# Nanobody variants against a bacterial ester cyclase

The target was a bacterial ester cyclase, or possibly one domain of it, and the binder was a nanobody (VHH).

Target sequence: MMETMTENKAVVRRFNEEVIAEGNLESFKELMDEQFINRSAPEGMDNGPAGMIYFFNEILRPAMPDIHVTIHQQVAEGDLVTTRKTISGTQTGALLGIPATGRAVNIDVIDIVRVKDGKYFEHWGITSLPEVLSQLQN

Starting nanobody: QVQLQESGGGLVQAGGSLRLSCTTSGFTSSIVILSWFRQAPGEEREFVGRILIEDGSTRYADSVKGRFTISRDNAKNTFYLQMNSLKTEDTAVYYCAANDPELYEQYWGQGTQVTVSS

Residues were numbered sequentially along each chain, without an antibody numbering scheme. The site on the target was largely polar. It included a loop carrying P65, the acidic D66 and I67, the strand residues H68, S88 to T90 and R103 to N106, and the helical residues A21 and E22. All structures and changes in binding were predictions, not measurements.

## Trial 1: Y104N

Y104N, in CDR3, gave a far higher predicted affinity than the start and became the running best. The tyrosine had lain against target N106 and hydrogen-bonded to target D108, whereas the asparagine bonded directly to N106. Elsewhere, binder S35 gained a hydrogen bond to target D66, and binder N99 one to the backbone of target G89. The shorter amide may have let the nanobody seat more closely.

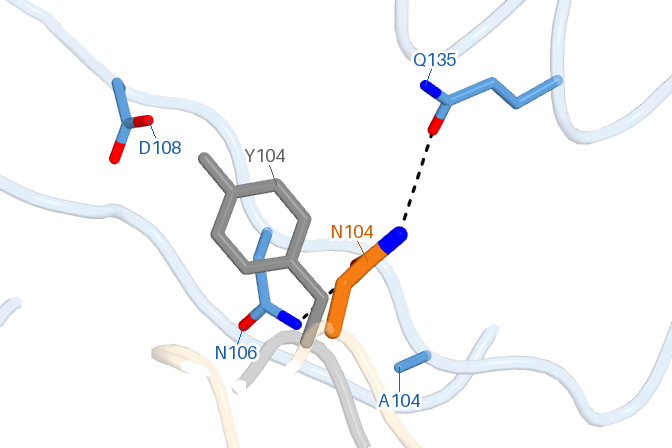
Y104N near target A104, N106, D108 and Q135, with the old side chain gray, the new one orange and target residues blue. Only one of the repeated predictions is pictured each time, with dashes for its possible hydrogen bonds; a bond that most other predictions lack is treated as absent in the text.

## Trial 2: Q106I

With Q106I in CDR3, computed binding went down. Isoleucine kept the glutamine's packing against target T90, R103 and A104 but could not replace its hydrogen bond to T90. The bond from binder S35 to target D66 also disappeared. Packing alone seemed a poor substitute for a polar tip.

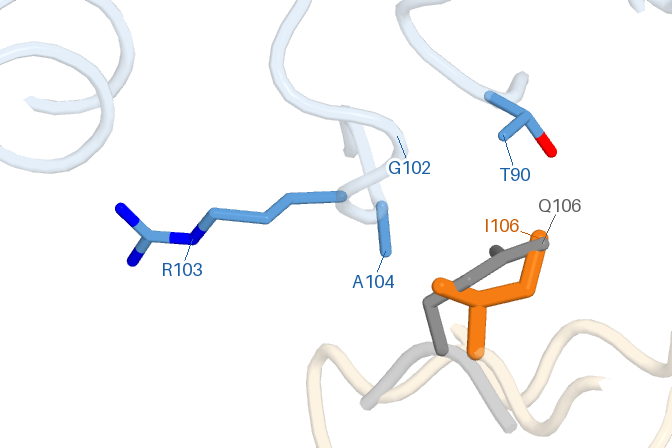
Q106I beside target T90, G102, R103 and A104.

## Trial 3: N104T

N104T ranked far lower than the running best. The asparagine had hydrogen-bonded to target N106, and the shorter, branched threonine may have been unable to do the same. The variant could not be placed reliably on the target, so this remained an inference.

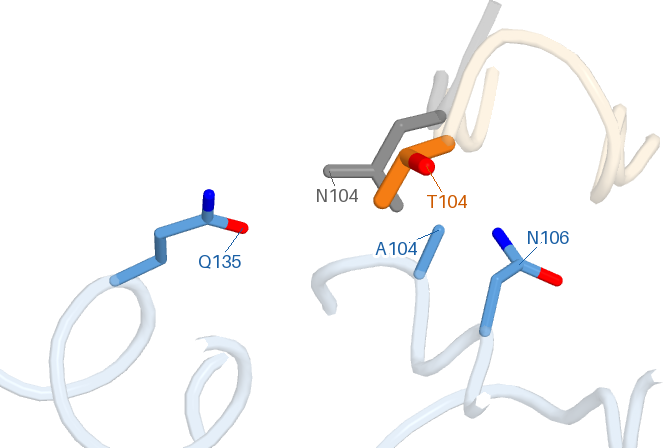
N104T laid onto the earlier design's pose, near target A104, N106 and Q135.

## Trial 4: Q106Y

Q106Y was strongly disfavored by the calculation. No dependable binding geometry emerged, leaving the tyrosine's contacts unknown. A rigid aromatic ring may have been too bulky where the flexible glutamine had fitted against target T90, R103 and A104.

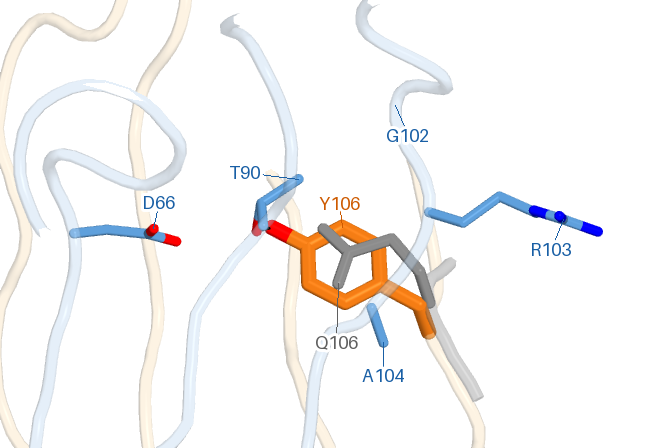
Q106Y with target D66, T90, G102, R103 and A104.

## Trial 5: S35N/R59W

For S35N/R59W, in CDR1 and CDR2 respectively, predicted affinity was far lower. Binder S35 had hydrogen-bonded to target D66. Binder R59 had formed a salt bridge with target E22 and bonded to the target backbone at A21, P65 and I67, a network that tryptophan would be unlikely to reproduce. The variant's pose was uncertain, and neither edit could be blamed separately.

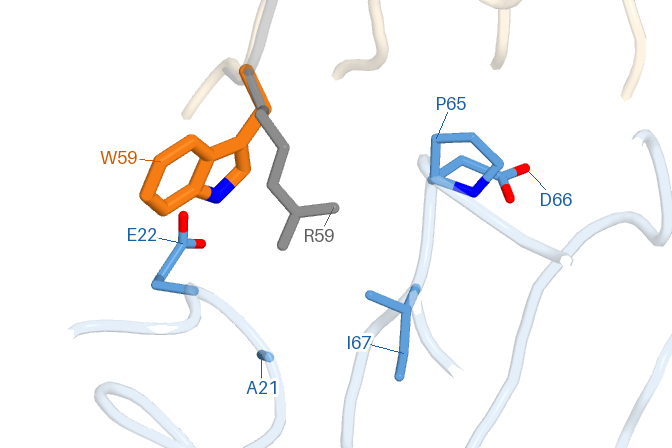
R59W laid onto the earlier design's pose, near target A21, E22, P65, D66 and I67.

## Trial 6: I33R/L52G

I33R in CDR1 and L52G in CDR2 together ranked higher, and both joined Y104N in the running best. Isoleucine had rested on target H68 and S88. Arginine kept those contacts and added a salt bridge to target D66 and hydrogen bonds to target S88 and T90. Glycine gave up most of the leucine's contact with target H68.

Nearby, binder R50 replaced binder R59 in bonding to the backbone of target I67, and both arginines lost their salt bridges to target E22. The gain could have come from the new polar contacts, the room left by the leucine, or both.

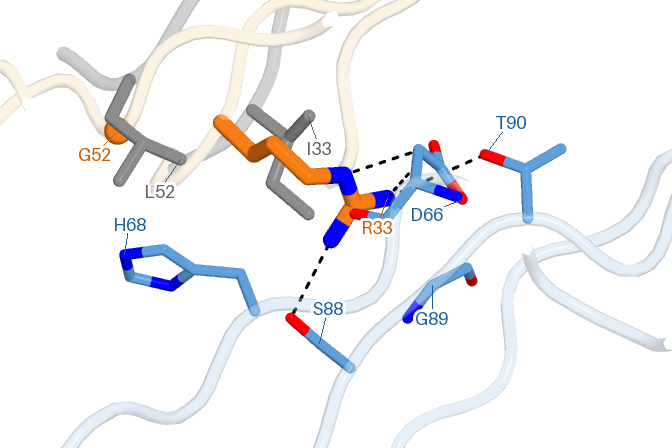
I33R/L52G with target D66, H68, S88, G89 and T90.

## Trial 7: S35D

After S35D, computed binding went down sharply. The serine had touched and hydrogen-bonded to target D66. The variant gave no trustworthy pose, but aspartate would probably have put one negative charge against another, where a small hydrogen-bond donor had been.

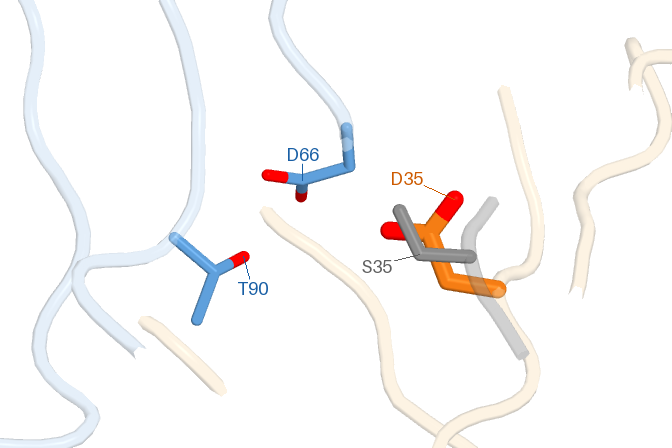
S35D beside target D66 and T90.

## Trial 8: R50E

The CDR2 charge reversal R50E was heavily disfavored by the calculation. Arginine had lain along target D66 and H68 and bonded to the backbone of target I67. Glutamate could not donate such a bond and may have been repelled by D66, although the modelled complex was too uncertain to show this.

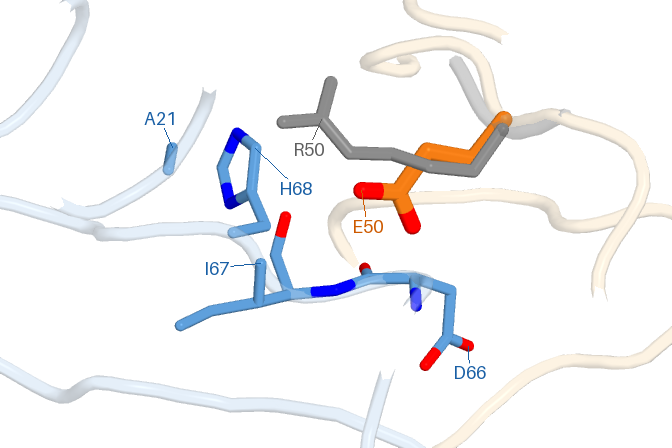
R50E laid onto the earlier design's pose, near target A21, D66, I67 and H68.

## Trial 9: R50W/N104S

R50W/N104S had a much lower predicted affinity. Tryptophan retained the arginine's contact with target H68 but not those with target D66 and I67. Serine only grazed target A104 and N106, losing the asparagine's hydrogen bond. Binder R33 also lost its salt bridge to target D66 and its bond to target S88. Both regions shed polar contacts, and their shares of the loss could not be separated.

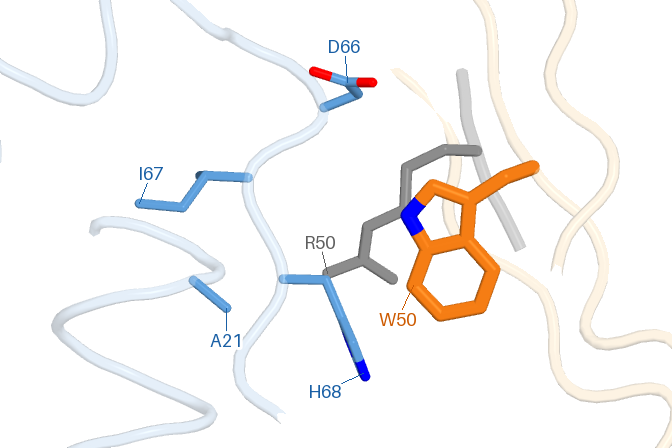
R50W with target A21, D66, I67 and H68.

## Trial 10: R33I/Q106E

With R33I/Q106E, computed binding went up, and this variant became the running best. The restored isoleucine sat against target D66 and H68, without the arginine's salt bridge or hydrogen bonds. Glutamate traded the glutamine's bond to target T90 for one to the backbone of target A104, and stayed against target R103, whose positive charge may have suited it.

Binder R50 and N99 also gained bonds to the target backbone, at D66 and G89 respectively. Neither edit was tested alone, but the richer contacts of binder R33 were evidently dispensable in this combination.

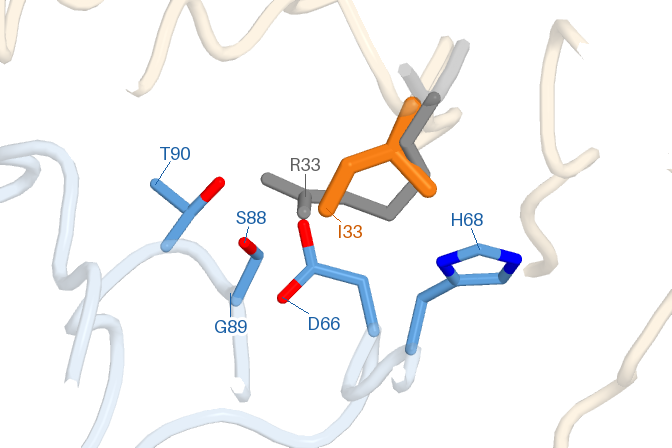
R33I with target D66, H68, S88, G89 and T90.

## Trial 11: D100Y

D100Y, in CDR3, ranked far lower. The aspartate had only brushed target N106, and the tyrosine found no consistent partner, so direct contacts did not explain the drop. Binder E106 exchanged its bond to the target A104 backbone for one to target T90 and came near the like-charged target D66. The aspartate may therefore have helped to shape CDR3.

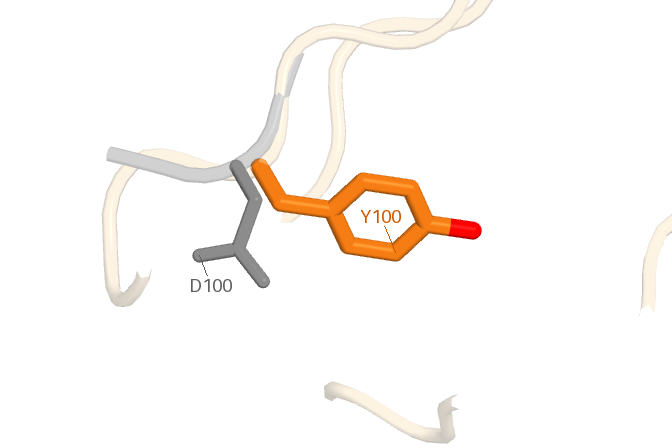
D100Y, with no target residue close enough to be drawn.

## Trial 12: P101L

P101L, also in CDR3, left predicted affinity essentially unchanged and was not carried forward. Proline had contacted target N106, whereas leucine reached target T86. Binder E106 shifted its contacts as it had with D100Y, while binder D55 gained packing against target H68. Gains and losses may have balanced, and the E106 shift alone seemed insufficient to explain the previous result.

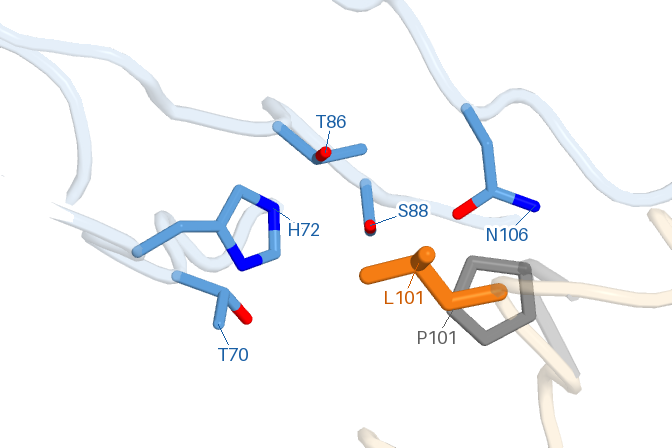
P101L among target T70, H72, T86, S88 and N106.

## Trial 13: V32L/I33F

The CDR1 pair V32L/I33F sent computed binding steeply down. Leucine, like valine, made only marginal contact. Phenylalanine stayed on target H68 but lost the isoleucine's contact with target D66. Binder S35 lost its hold on D66 as well, and binder R50 no longer lay against it. Added bulk at either position may have displaced this cluster.

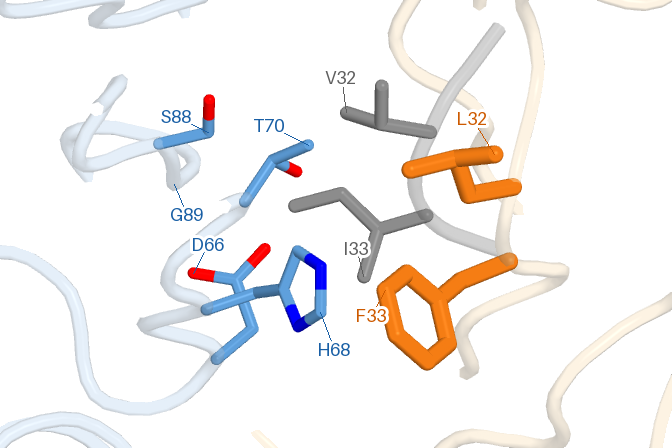
V32L/I33F with target D66, H68, T70, S88 and G89.

## Trial 14: R50W

As a single edit, R50W was strongly disfavored by the calculation. Tryptophan preserved the packing against target D66 and H68 and the bond to the D66 backbone, but not the bond to the target I67 backbone. Binder S35 lost its contacts with target D66, and binder D55 its hydrogen bond to target H68. The broad, neutral ring appeared to disturb its neighbors, and it was costly even with binder N104 intact.

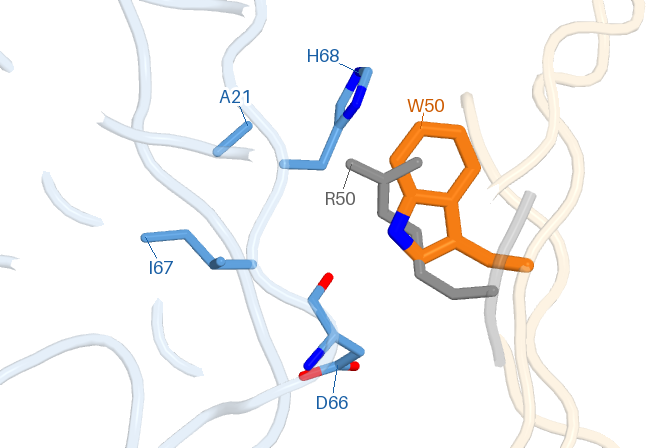
R50W beside target A21, D66, I67 and H68.

## Trial 15: E106W

For E106W, predicted affinity was far lower. Tryptophan still lay against target R103 and A104 but lacked the glutamate's charge and its bond to the A104 backbone. Binder N104 also lost its hydrogen bond to target N106. Together with the isoleucine and tyrosine variants, this suggested a preference for a flexible polar side chain at binder position 106.

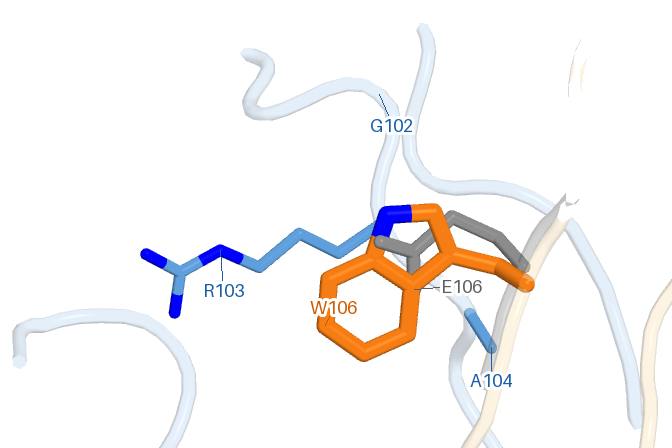
E106W beside target G102, R103 and A104.

## Trial 16: S35R/P101Y

S35R/P101Y ranked much lower than the running best. The serine had bonded to target D66 and the proline had rested on target N106, but their replacements could not be located with confidence. Arginine may have been too large for the serine's place despite a charge complementary to D66, though the tyrosine could also have been responsible.

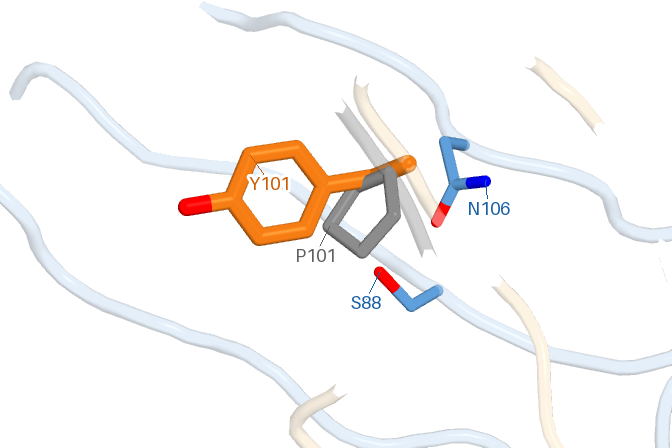
P101Y laid onto the earlier design's pose, near target S88 and N106.

## Trial 17: R50I/E105V

With R50I/E105V, computed binding went far down. Isoleucine touched target D66 but lost the arginine's backbone hydrogen bonds and its contact with target H68. Binder D55 and R59 lost their bonds to target H68 and A21, respectively. In CDR3, position 105 scarcely reached target A104 as either residue. The contacts pointed toward R50I, although the pair did not isolate it.

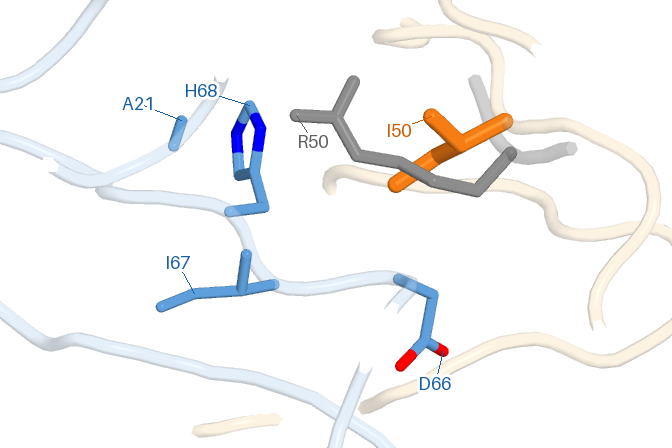
R50I with target A21, D66, I67 and H68.

## The best design and what the predictions favored

The best design overall was Y104N/L52G/Q106E, from trial 10. It ranked far higher than the start, and its interface was predicted with confidence.

Final nanobody: QVQLQESGGGLVQAGGSLRLSCTTSGFTSSIVILSWFRQAPGEEREFVGRIGIEDGSTRYADSVKGRFTISRDNAKNTFYLQMNSLKTEDTAVYYCAANDPELNEEYWGQGTQVTVSS

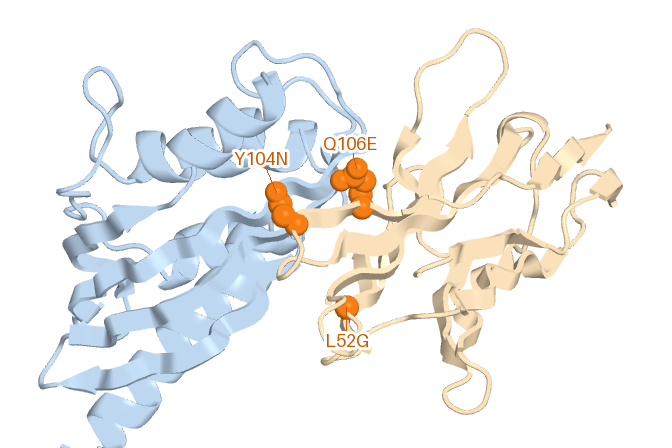
The whole final complex, with the target pale blue, the binder pale orange and the side chains that differ from the start as orange spheres.

The predictions favored a binder that closely surrounded target D66. This called for a small hydrogen-bond donor at binder position 35 and an arginine at 50 that bonded to the target backbone, with binder I33, F37 and F47 supplying packing. Binder D55 bonded to target H68, binder R59 to the backbone of target A21 and P65, and the binder's framework W108 covered target T90, T92 and G102. Glycine at binder position 52 was compatible with this arrangement, though its own effect was never isolated.

Along the target strands, the calculation favored polar CDR3 side chains of suitable reach: asparagine at binder position 104 for target N106, and glutamate or glutamine at binder position 106 beside target R103 and A104. Binder N99 added bonds to the target backbone. Binder D100 was preferred to tyrosine despite little direct contact, whereas position 101 tolerated leucine.

The binder changes to avoid, according to the predictions, were a negative charge at 35 or 50, tryptophan at 50, tyrosine or threonine at 104, hydrophobic or aromatic residues at 106, and added bulk at 32 and 33 together.